# Substitutions in an antibody Fv against a MafI family immunity protein

Target, a MafI family immunity protein: MDWDELNGKLRGVVLEVAHLLLPAEVQDIWEYIDYDEPGLAFETLCTQLHEHDSVVSADTVGRLREVGSAMDLEPRQWQILRVSN

Starting Fv, with heavy (HC) and light (LC) chains each numbered sequentially: VH: DVQLQESGPSLVKPSQTLSLTCSVTGDFYRNTNWSWIRKFPGNRLEYMGYVDPLGETNYNPSLKSRISITRDTSKNQYYLDLNSVTTEDTATYYCANNALQYWGQGTLVTVSA VL: DIVLTQSPATLSVTPGNSVSLSCRASQSVDDKLHWYQQKSHESPRLLIKFASRSASGIPSRFSGSGSGTDFTLSINSVETEDFGMYFCQQSDNKPYTFGGGTKLEIK

Co-folded model of the target and the binder:
Amino acid sequence: MDWDELNGKLRGVVLEVAHLLLPAEVQDIWEYIDYDEPGLAFETLCTQLHEHDSVVSADTVGRLREVGSAMDLEPRQWQILRVSN
Amino acid sequence: DVQLQESGPSLVKPSQTLSLTCSVTGDFYRNTNWSWIRKFPGNRLEYMGYVDPLGETNYNPSLKSRISITRDTSKNQYYLDLNSVTTEDTATYYCANNALQYWGQGTLVTVSA
Amino acid sequence: DIVLTQSPATLSVTPGNSVSLSCRASQSVDDKLHWYQQKSHESPRLLIKFASRSASGIPSRFSGSGSGTDFTLSINSVETEDFGMYFCQQSDNKPYTFGGGTKLEIK
Repeated sequence: MDWDELNGKLRGVVLEVAHLLLPAEVQDIWEYIDYDEPGLAFETLCTQLHEHDSVVSADTVGRLREVGSAMDLEPRQWQILRVSN
Repeated sequence: DVQLQESGPSLVKPSQTLSLTCSVTGDFYRNTNWSWIRKFPGNRLEYMGYVDPLGETNYNPSLKSRISITRDTSKNQYYLDLNSVTTEDTATYYCANNALQYWGQGTLVTVSA
Repeated sequence: DIVLTQSPATLSVTPGNSVSLSCRASQSVDDKLHWYQQKSHESPRLLIKFASRSASGIPSRFSGSGSGTDFTLSINSVETEDFGMYFCQQSDNKPYTFGGGTKLEIK
């Protein structure tokens, strides 16, 4: 997965779940992406979803797994999220 | 939080390779793109480049033929190699995350015969 | 490369007074302009990101404004710990570039 494809997928999932986060948190995530820090953006996204006790779809977890795995990130970051049916 | 510390020789001879290590402690090593920045005498700062969690890099084009940034995840370390140095490479070298919010203390490297 | 021109090069101020530091970009960088403070023998410290957003833990007397090519860092009621170097940095185009700095010193 090249850099442009990774950033596109990350931005897509952020847009999908932005409503579950505070506006300031979403802004921090966008700033990390814009500053070429997709790993920190991803960590912030997953951490804030978990701290808000957010419920996400299985498809959303699948997209997070794809992005996180492409960056070789720790799987627990998305595996701890609550999943809806 | 995260702490960064540069280490390496303080004196390098012209034409040699300048090699520095950034040691990272704290929570963010695995997720972060790690950067190198240098500050020349006279307060001019230059962004040198970064390495991502997969070991892929983005370099300042002015350095592209001479620079190598690598990482060793098992040691929580990032490295800078700058080849074929001249006295113009004398600077204080900093490691930082790519958002430039966390910086090491800096290490002065002098290039002199 | 995008050139950032900071002015003035040196700014003398009595503590308690307010100052403004200028950064001008050679082309538009939208809002992707950031401000750093560097005191003697210290590393740079991020103050303002994306033209106007305060970094975590930064005193409210620091504020930023501007967009495109003209940017300002304002320090309301300068304190003695504020003396040092101030740099702007752009992240709109690679390579990232820094301004030449403004030295803030006691009058």

All structures, and all judgments of whether binding rises, falls or holds, are computed rather than measured.

## Step 1: HC N31T/N33F

Against the target, the HC N31T/N33F variant is predicted to perform worse than the starting design. In CDR-H1, Asn31 originally hydrogen-bonds to target Glu43 and the Leu40 backbone, while Asn33 bonds to target Glu37 and the Asp36 backbone. The variant cannot be placed reliably. Lost polar pairing is a plausible cause, since phenylalanine cannot replace an amide's hydrogen bonds.

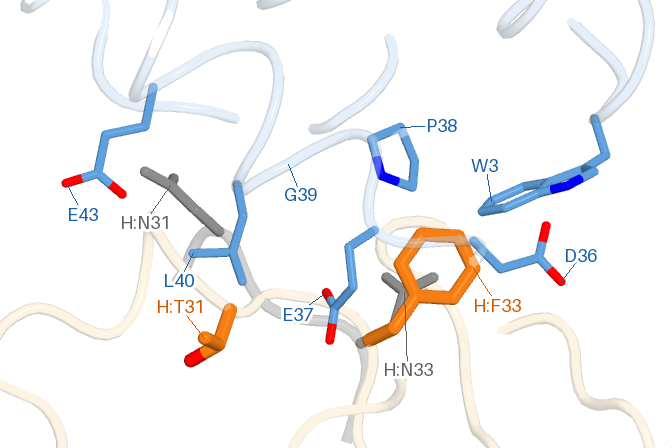
HC N31T/N33F is overlaid on the earlier pose near target Asp36, Glu37, Leu40 and Glu43, with old side chains gray, new ones orange and target residues blue. These views use one predicted model apiece and draw its polar contacts as dashes; the text goes by what most predictions agree on, which may be fewer bonds.

## Step 2: HC N97D/LC R53Q

HC N97D/LC R53Q yields a binder predicted to be looser than the starting design. LC Arg53 in CDR-L2 forms salt bridges with target Asp28 and Glu31, and HC Asn97 in CDR-H3 grazes target Glu37. No dependable pose emerges. Both substitutions make the binder more negative, which probably suits this acidic surface poorly.

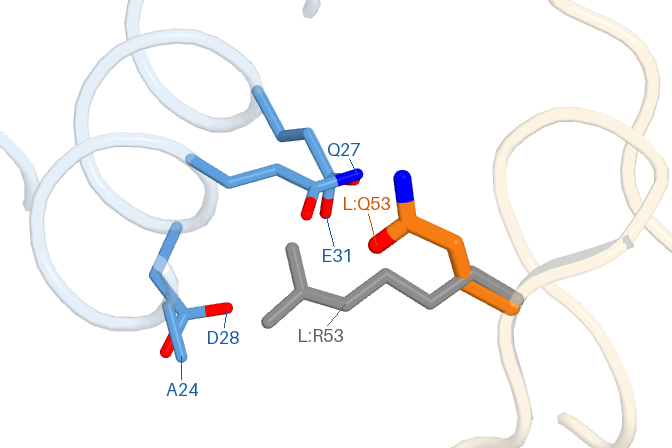
LC R53Q is overlaid on the earlier pose beside target Gln27, Asp28 and Glu31.

## Step 3: HC A99G/L100F

The binder with HC A99G/L100F is predicted to underperform the starting design. In CDR-H3, Ala99 rests against target Tyr35, while Leu100 has no persistent contact. The variant's binding mode is uncertain. Removing the methyl group or adding a bulky ring could each unsettle this short loop.

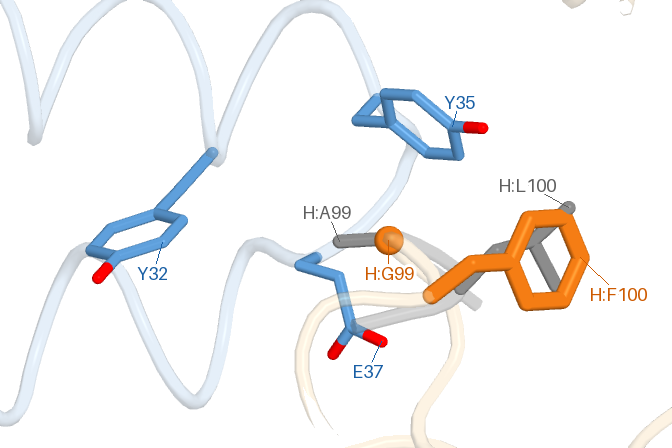
HC A99G/L100F is shown with target Tyr32, Tyr35 and Glu37.

## Step 4: HC P53L

Against the target, the HC P53L variant is predicted to perform better than the starting design. Pro53 in CDR-H2 makes no stable contact, whereas leucine reaches target Met71. This hydrophobic pairing apparently outweighs the loss of the HC Arg30 salt bridge to target Glu74 and the HC Tyr50 contact with target Asp36. The substitution is carried forward.

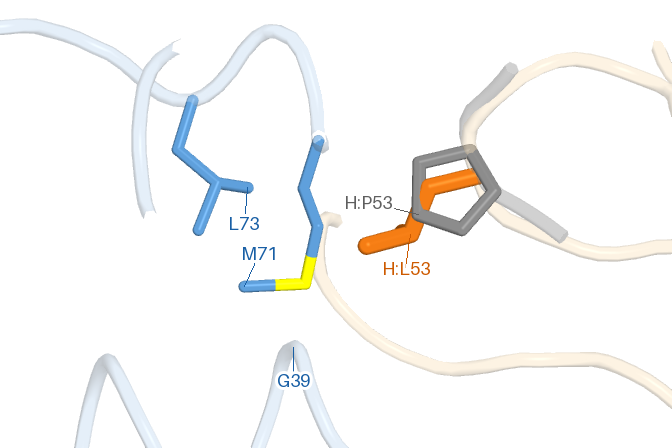
HC P53L is shown with target Gly39, Met71 and Leu73.

## Step 5: LC K94R

With LC K94R, predicted binding is on par with the best design so far. Either side chain at this CDR-L3 position forms a salt bridge with target Asp36, suggesting that the charge matters more than the group carrying it. Lysine is kept.

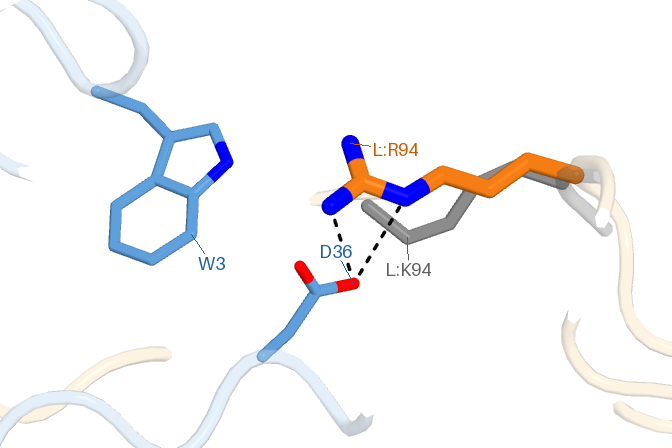
LC K94R is shown with target Trp3 and Asp36.

## Step 6: HC F28Y

The binder with HC F28Y is predicted to roughly match the best design so far. Phe28 in CDR-H1 now only brushes target Leu40 and Glu43, and tyrosine finds no lasting partner, so little seems to be at stake. Phenylalanine stays.

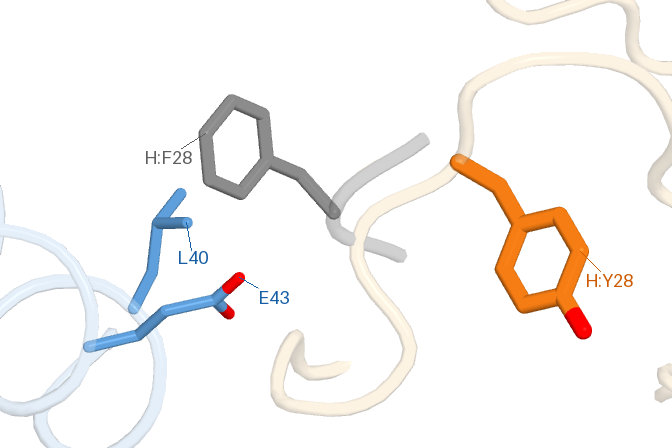
HC F28Y is shown with target Leu40 and Glu43.

## Step 7: HC Y29K/A99R

Against the target, the HC Y29K/A99R variant is predicted to outperform the best design so far. Lys29 in CDR-H1 meets target Leu40, where tyrosine had no steady contact. Ala99 touched target Tyr35 and hydrogen-bonded to Glu37 through its backbone; Arg99 lies against Tyr32, Tyr35 and Glu37. HC Leu53 gains target Leu73, while HC Asn98 loses its bonds to target Tyr35 and Glu37. Broader packing and added positive charge may both help, but neither substitution can be credited alone. Both are carried forward.

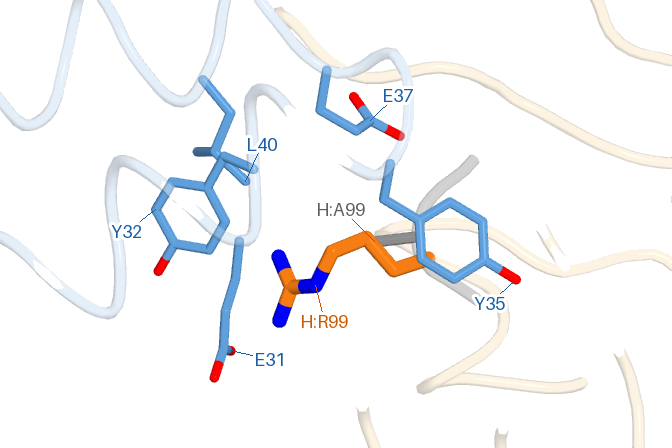
HC A99R is shown with target Glu31, Tyr32, Tyr35 and Glu37.

## Step 8: HC N31H/R99F

HC N31H/R99F gives a binder predicted to be far looser than the best design so far. The pair replaces Asn31, which hydrogen-bonds to target Leu40 and Glu43, and Arg99, which contacts target Tyr32, Tyr35 and Glu37. No reliable pose results. Rigid rings may fit these sites poorly, though either could be responsible.

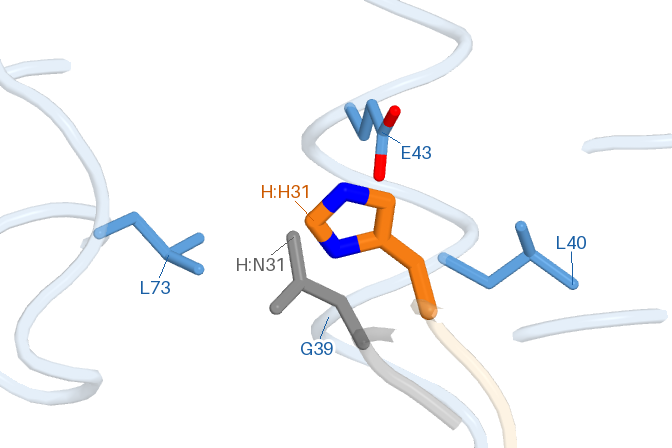
HC N31H is overlaid on the earlier pose near target Gly39, Leu40, Glu43 and Leu73.

## Step 9: LC K49R/R53S

The binder with LC K49R/R53S is predicted to fall far short of the best design so far. Framework Lys49 and CDR-L2 Arg53 both form salt bridges with target Glu31. The variant has no trustworthy placement. Serine gives up charge and reach, a likely cost, although the larger arginine at 49 may also contribute.

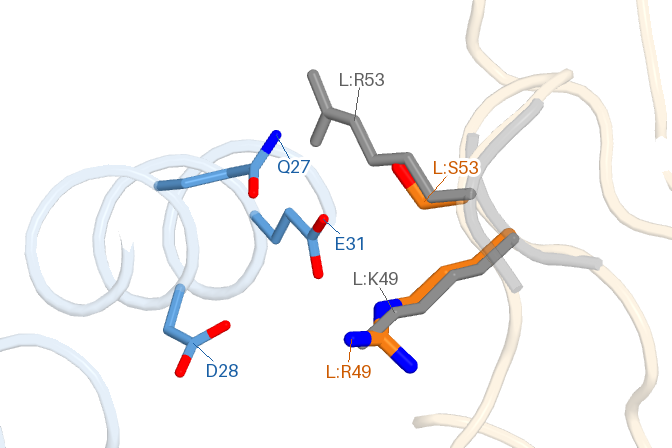
LC K49R/R53S is overlaid on the earlier pose beside target Gln27, Asp28 and Glu31.

## Step 10: HC Y50D/LC S91V

Against the target, the HC Y50D/LC S91V variant is predicted to perform far worse than the best design so far. HC Tyr50 in CDR-H2 lightly touches target Asp36, and LC Ser91 in CDR-L3 sits against target Tyr35. The variant's pose is unresolved. Aspartate may repel Asp36, and branched valine may crowd Tyr35.

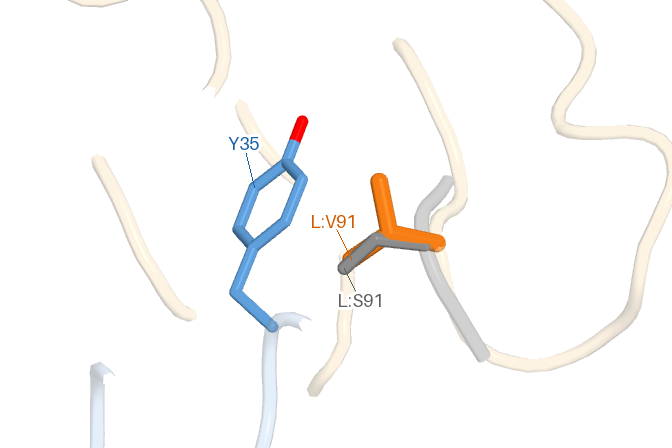
LC S91V is overlaid on the earlier pose beside target Tyr35.

## Step 11: HC T32Y

With HC T32Y, predicted binding is looser than for the best design so far. Thr32 in CDR-H1 hydrogen-bonds to target Glu37; tyrosine instead leans on Leu40. HC Asn98 regains its bond to the target Tyr35 backbone, but HC Lys29 and Asn31 lose target Leu40 and Leu73, respectively. The ring seems to displace neighboring contacts while sacrificing a useful hydrogen bond.

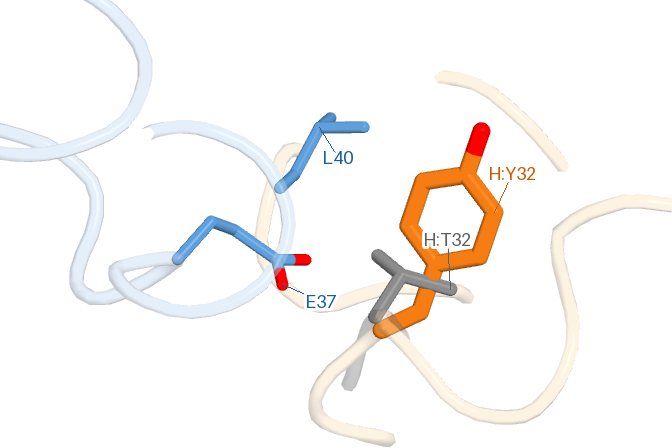
HC T32Y is shown with target Glu37 and Leu40.

## Step 12: HC N98P

The binder with HC N98P is predicted to outbind the best design so far. Asn98 only skims target Glu37 and Leu40, and proline makes no steady contact. HC Thr32 gains target Leu40 and HC Leu53 trades target Leu73 for Trp3, while HC Asn31 loses target Gly39 and its backbone bond to Leu40. These exchanges do not clearly explain the gain; proline may stiffen CDR-H3 in a favorable shape. It is carried forward.

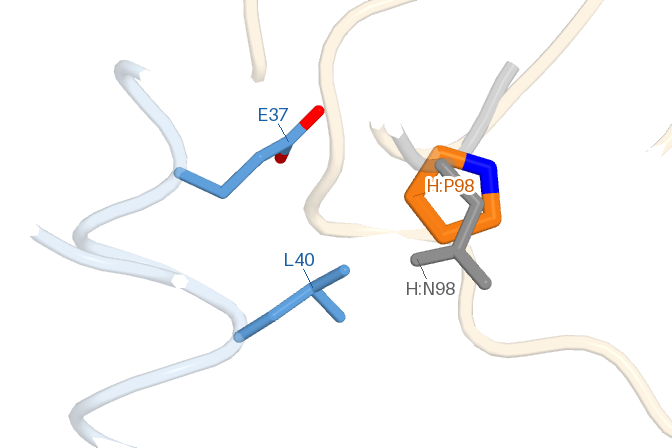
HC N98P is shown with target Glu37 and Leu40.

## Step 13: LC R53Q

Against the target, the LC R53Q variant is predicted to perform worse than the best design so far. Glutamine hydrogen-bonds to target Gln27 but forfeits arginine's salt bridges to Asp28 and Glu31. This isolates a substitution from step 2 and, consistent with step 9, suggests that the position needs positive charge.

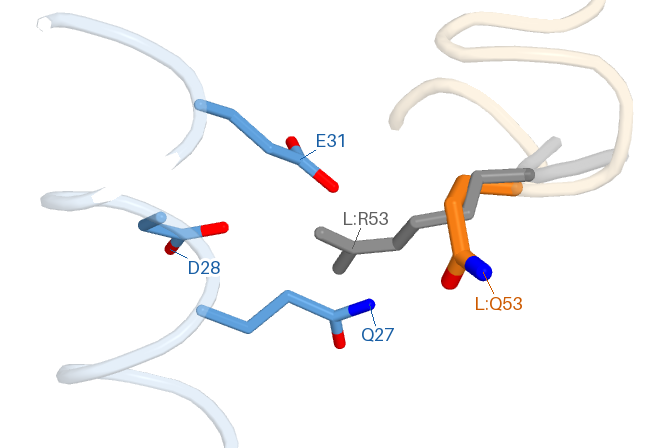
LC R53Q is shown with target Gln27, Asp28 and Glu31.

## Step 14: HC D52N/R99A

HC D52N/R99A yields a binder predicted to be tighter than the best design so far. Position 52 in CDR-H2 grazes target Trp3 before and after. Restored Ala99 gives up arginine's salt bridge to target Glu31 but contacts Tyr32, Tyr35 and Glu37. HC Tyr50 gains a hydrogen bond to target Asp36, and HC Pro98 meets target Tyr35. LC His34 and Phe50 lose that tyrosine, and HC Leu54 loses target Trp3. Removing a negative charge may help, and Arg99 appears dispensable here, but the effects are not separated. Both substitutions are carried forward.

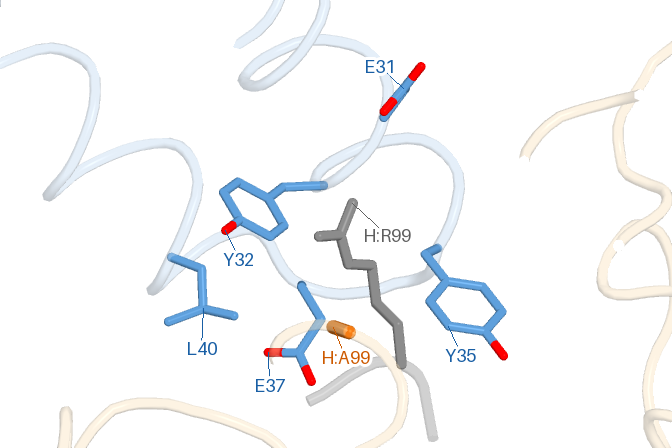
HC R99A is shown with target Glu31, Tyr32, Tyr35 and Glu37.

## Step 15: HC T32W/N33H

The binder with HC T32W/N33H is predicted to underperform the best design so far by a wide margin. Trp32 keeps contact with target Leu40 but exchanges threonine's hydrogen bond to Glu37 for one to Glu43. His33 still bonds to target Asp36 and Glu37, but lacks Asn33's backbone bond to Glu37. HC Asn52 and Leu54 settle against target Trp3, while HC Lys29, Asn31 and Pro98 lose packing against target Leu40, Glu43 and Tyr35, respectively. As in step 11, added bulk probably disturbs the fit of CDR-H1.

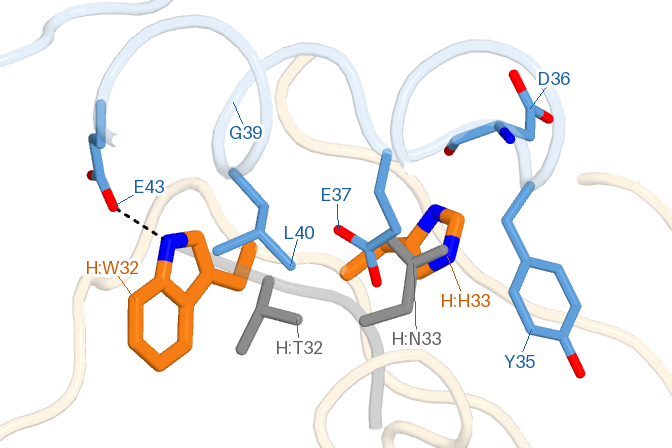
HC T32W/N33H is shown with target Asp36, Glu37, Leu40 and Glu43.

## Final design

The best design comes from step 14 and carries HC Y29K/D52N/P53L/N98P. It is predicted to bind far better than the start, with a confidently modelled interface.

Final sequence: VH: DVQLQESGPSLVKPSQTLSLTCSVTGDFKRNTNWSWIRKFPGNRLEYMGYVNLLGETNYNPSLKSRISITRDTSKNQYYLDLNSVTTEDTATYYCANPALQYWGQGTLVTVSA VL: DIVLTQSPATLSVTPGNSVSLSCRASQSVDDKLHWYQQKSHESPRLLIKFASRSASGIPSRFSGSGSGTDFTLSINSVETEDFGMYFCQQSDNKPYTFGGGTKLEIK

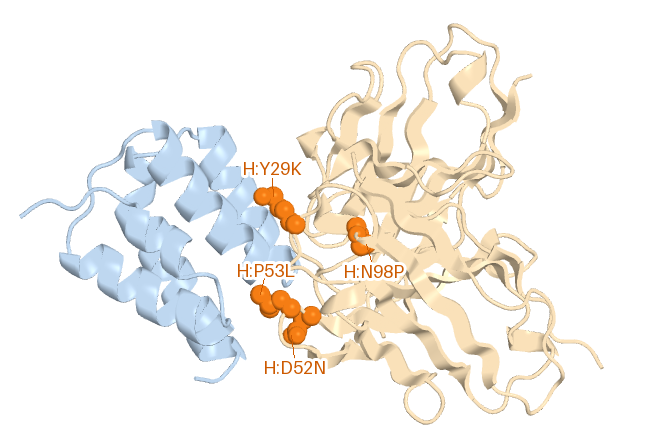
The final complex shows the target in pale blue, the binder in pale orange and side chains that differ from the start as orange spheres.

## What the predictions favor

The predictions favor positive charge facing the target's acidic residues: LC Lys49 at Glu31, LC Arg53 at Asp28 and Glu31, and lysine or arginine at LC 94 beside Asp36. They also favor the compact, polar HC Asn31, Thr32 and Asn33, which hydrogen-bond to target Glu43, Glu37 and Asp36, with HC Tyr50 also bonding to Asp36.

Hydrophobic HC Leu53 and Leu54 suit the patch around target Met71, and HC Lys29 and Leu100 contact target Leu40. Target Tyr35 is surrounded by the small HC Pro98, HC Ala99 and LC Ser91, together with LC Gln89 and Tyr96. Arginine is also accommodated at HC 99.

The changes to avoid are neutralizing LC 53, placing rings at HC 31 to 33, and adding aspartates near the acidic surface. Of these, only LC R53Q and HC T32Y are tested alone, so the rest are inferences from paired substitutions.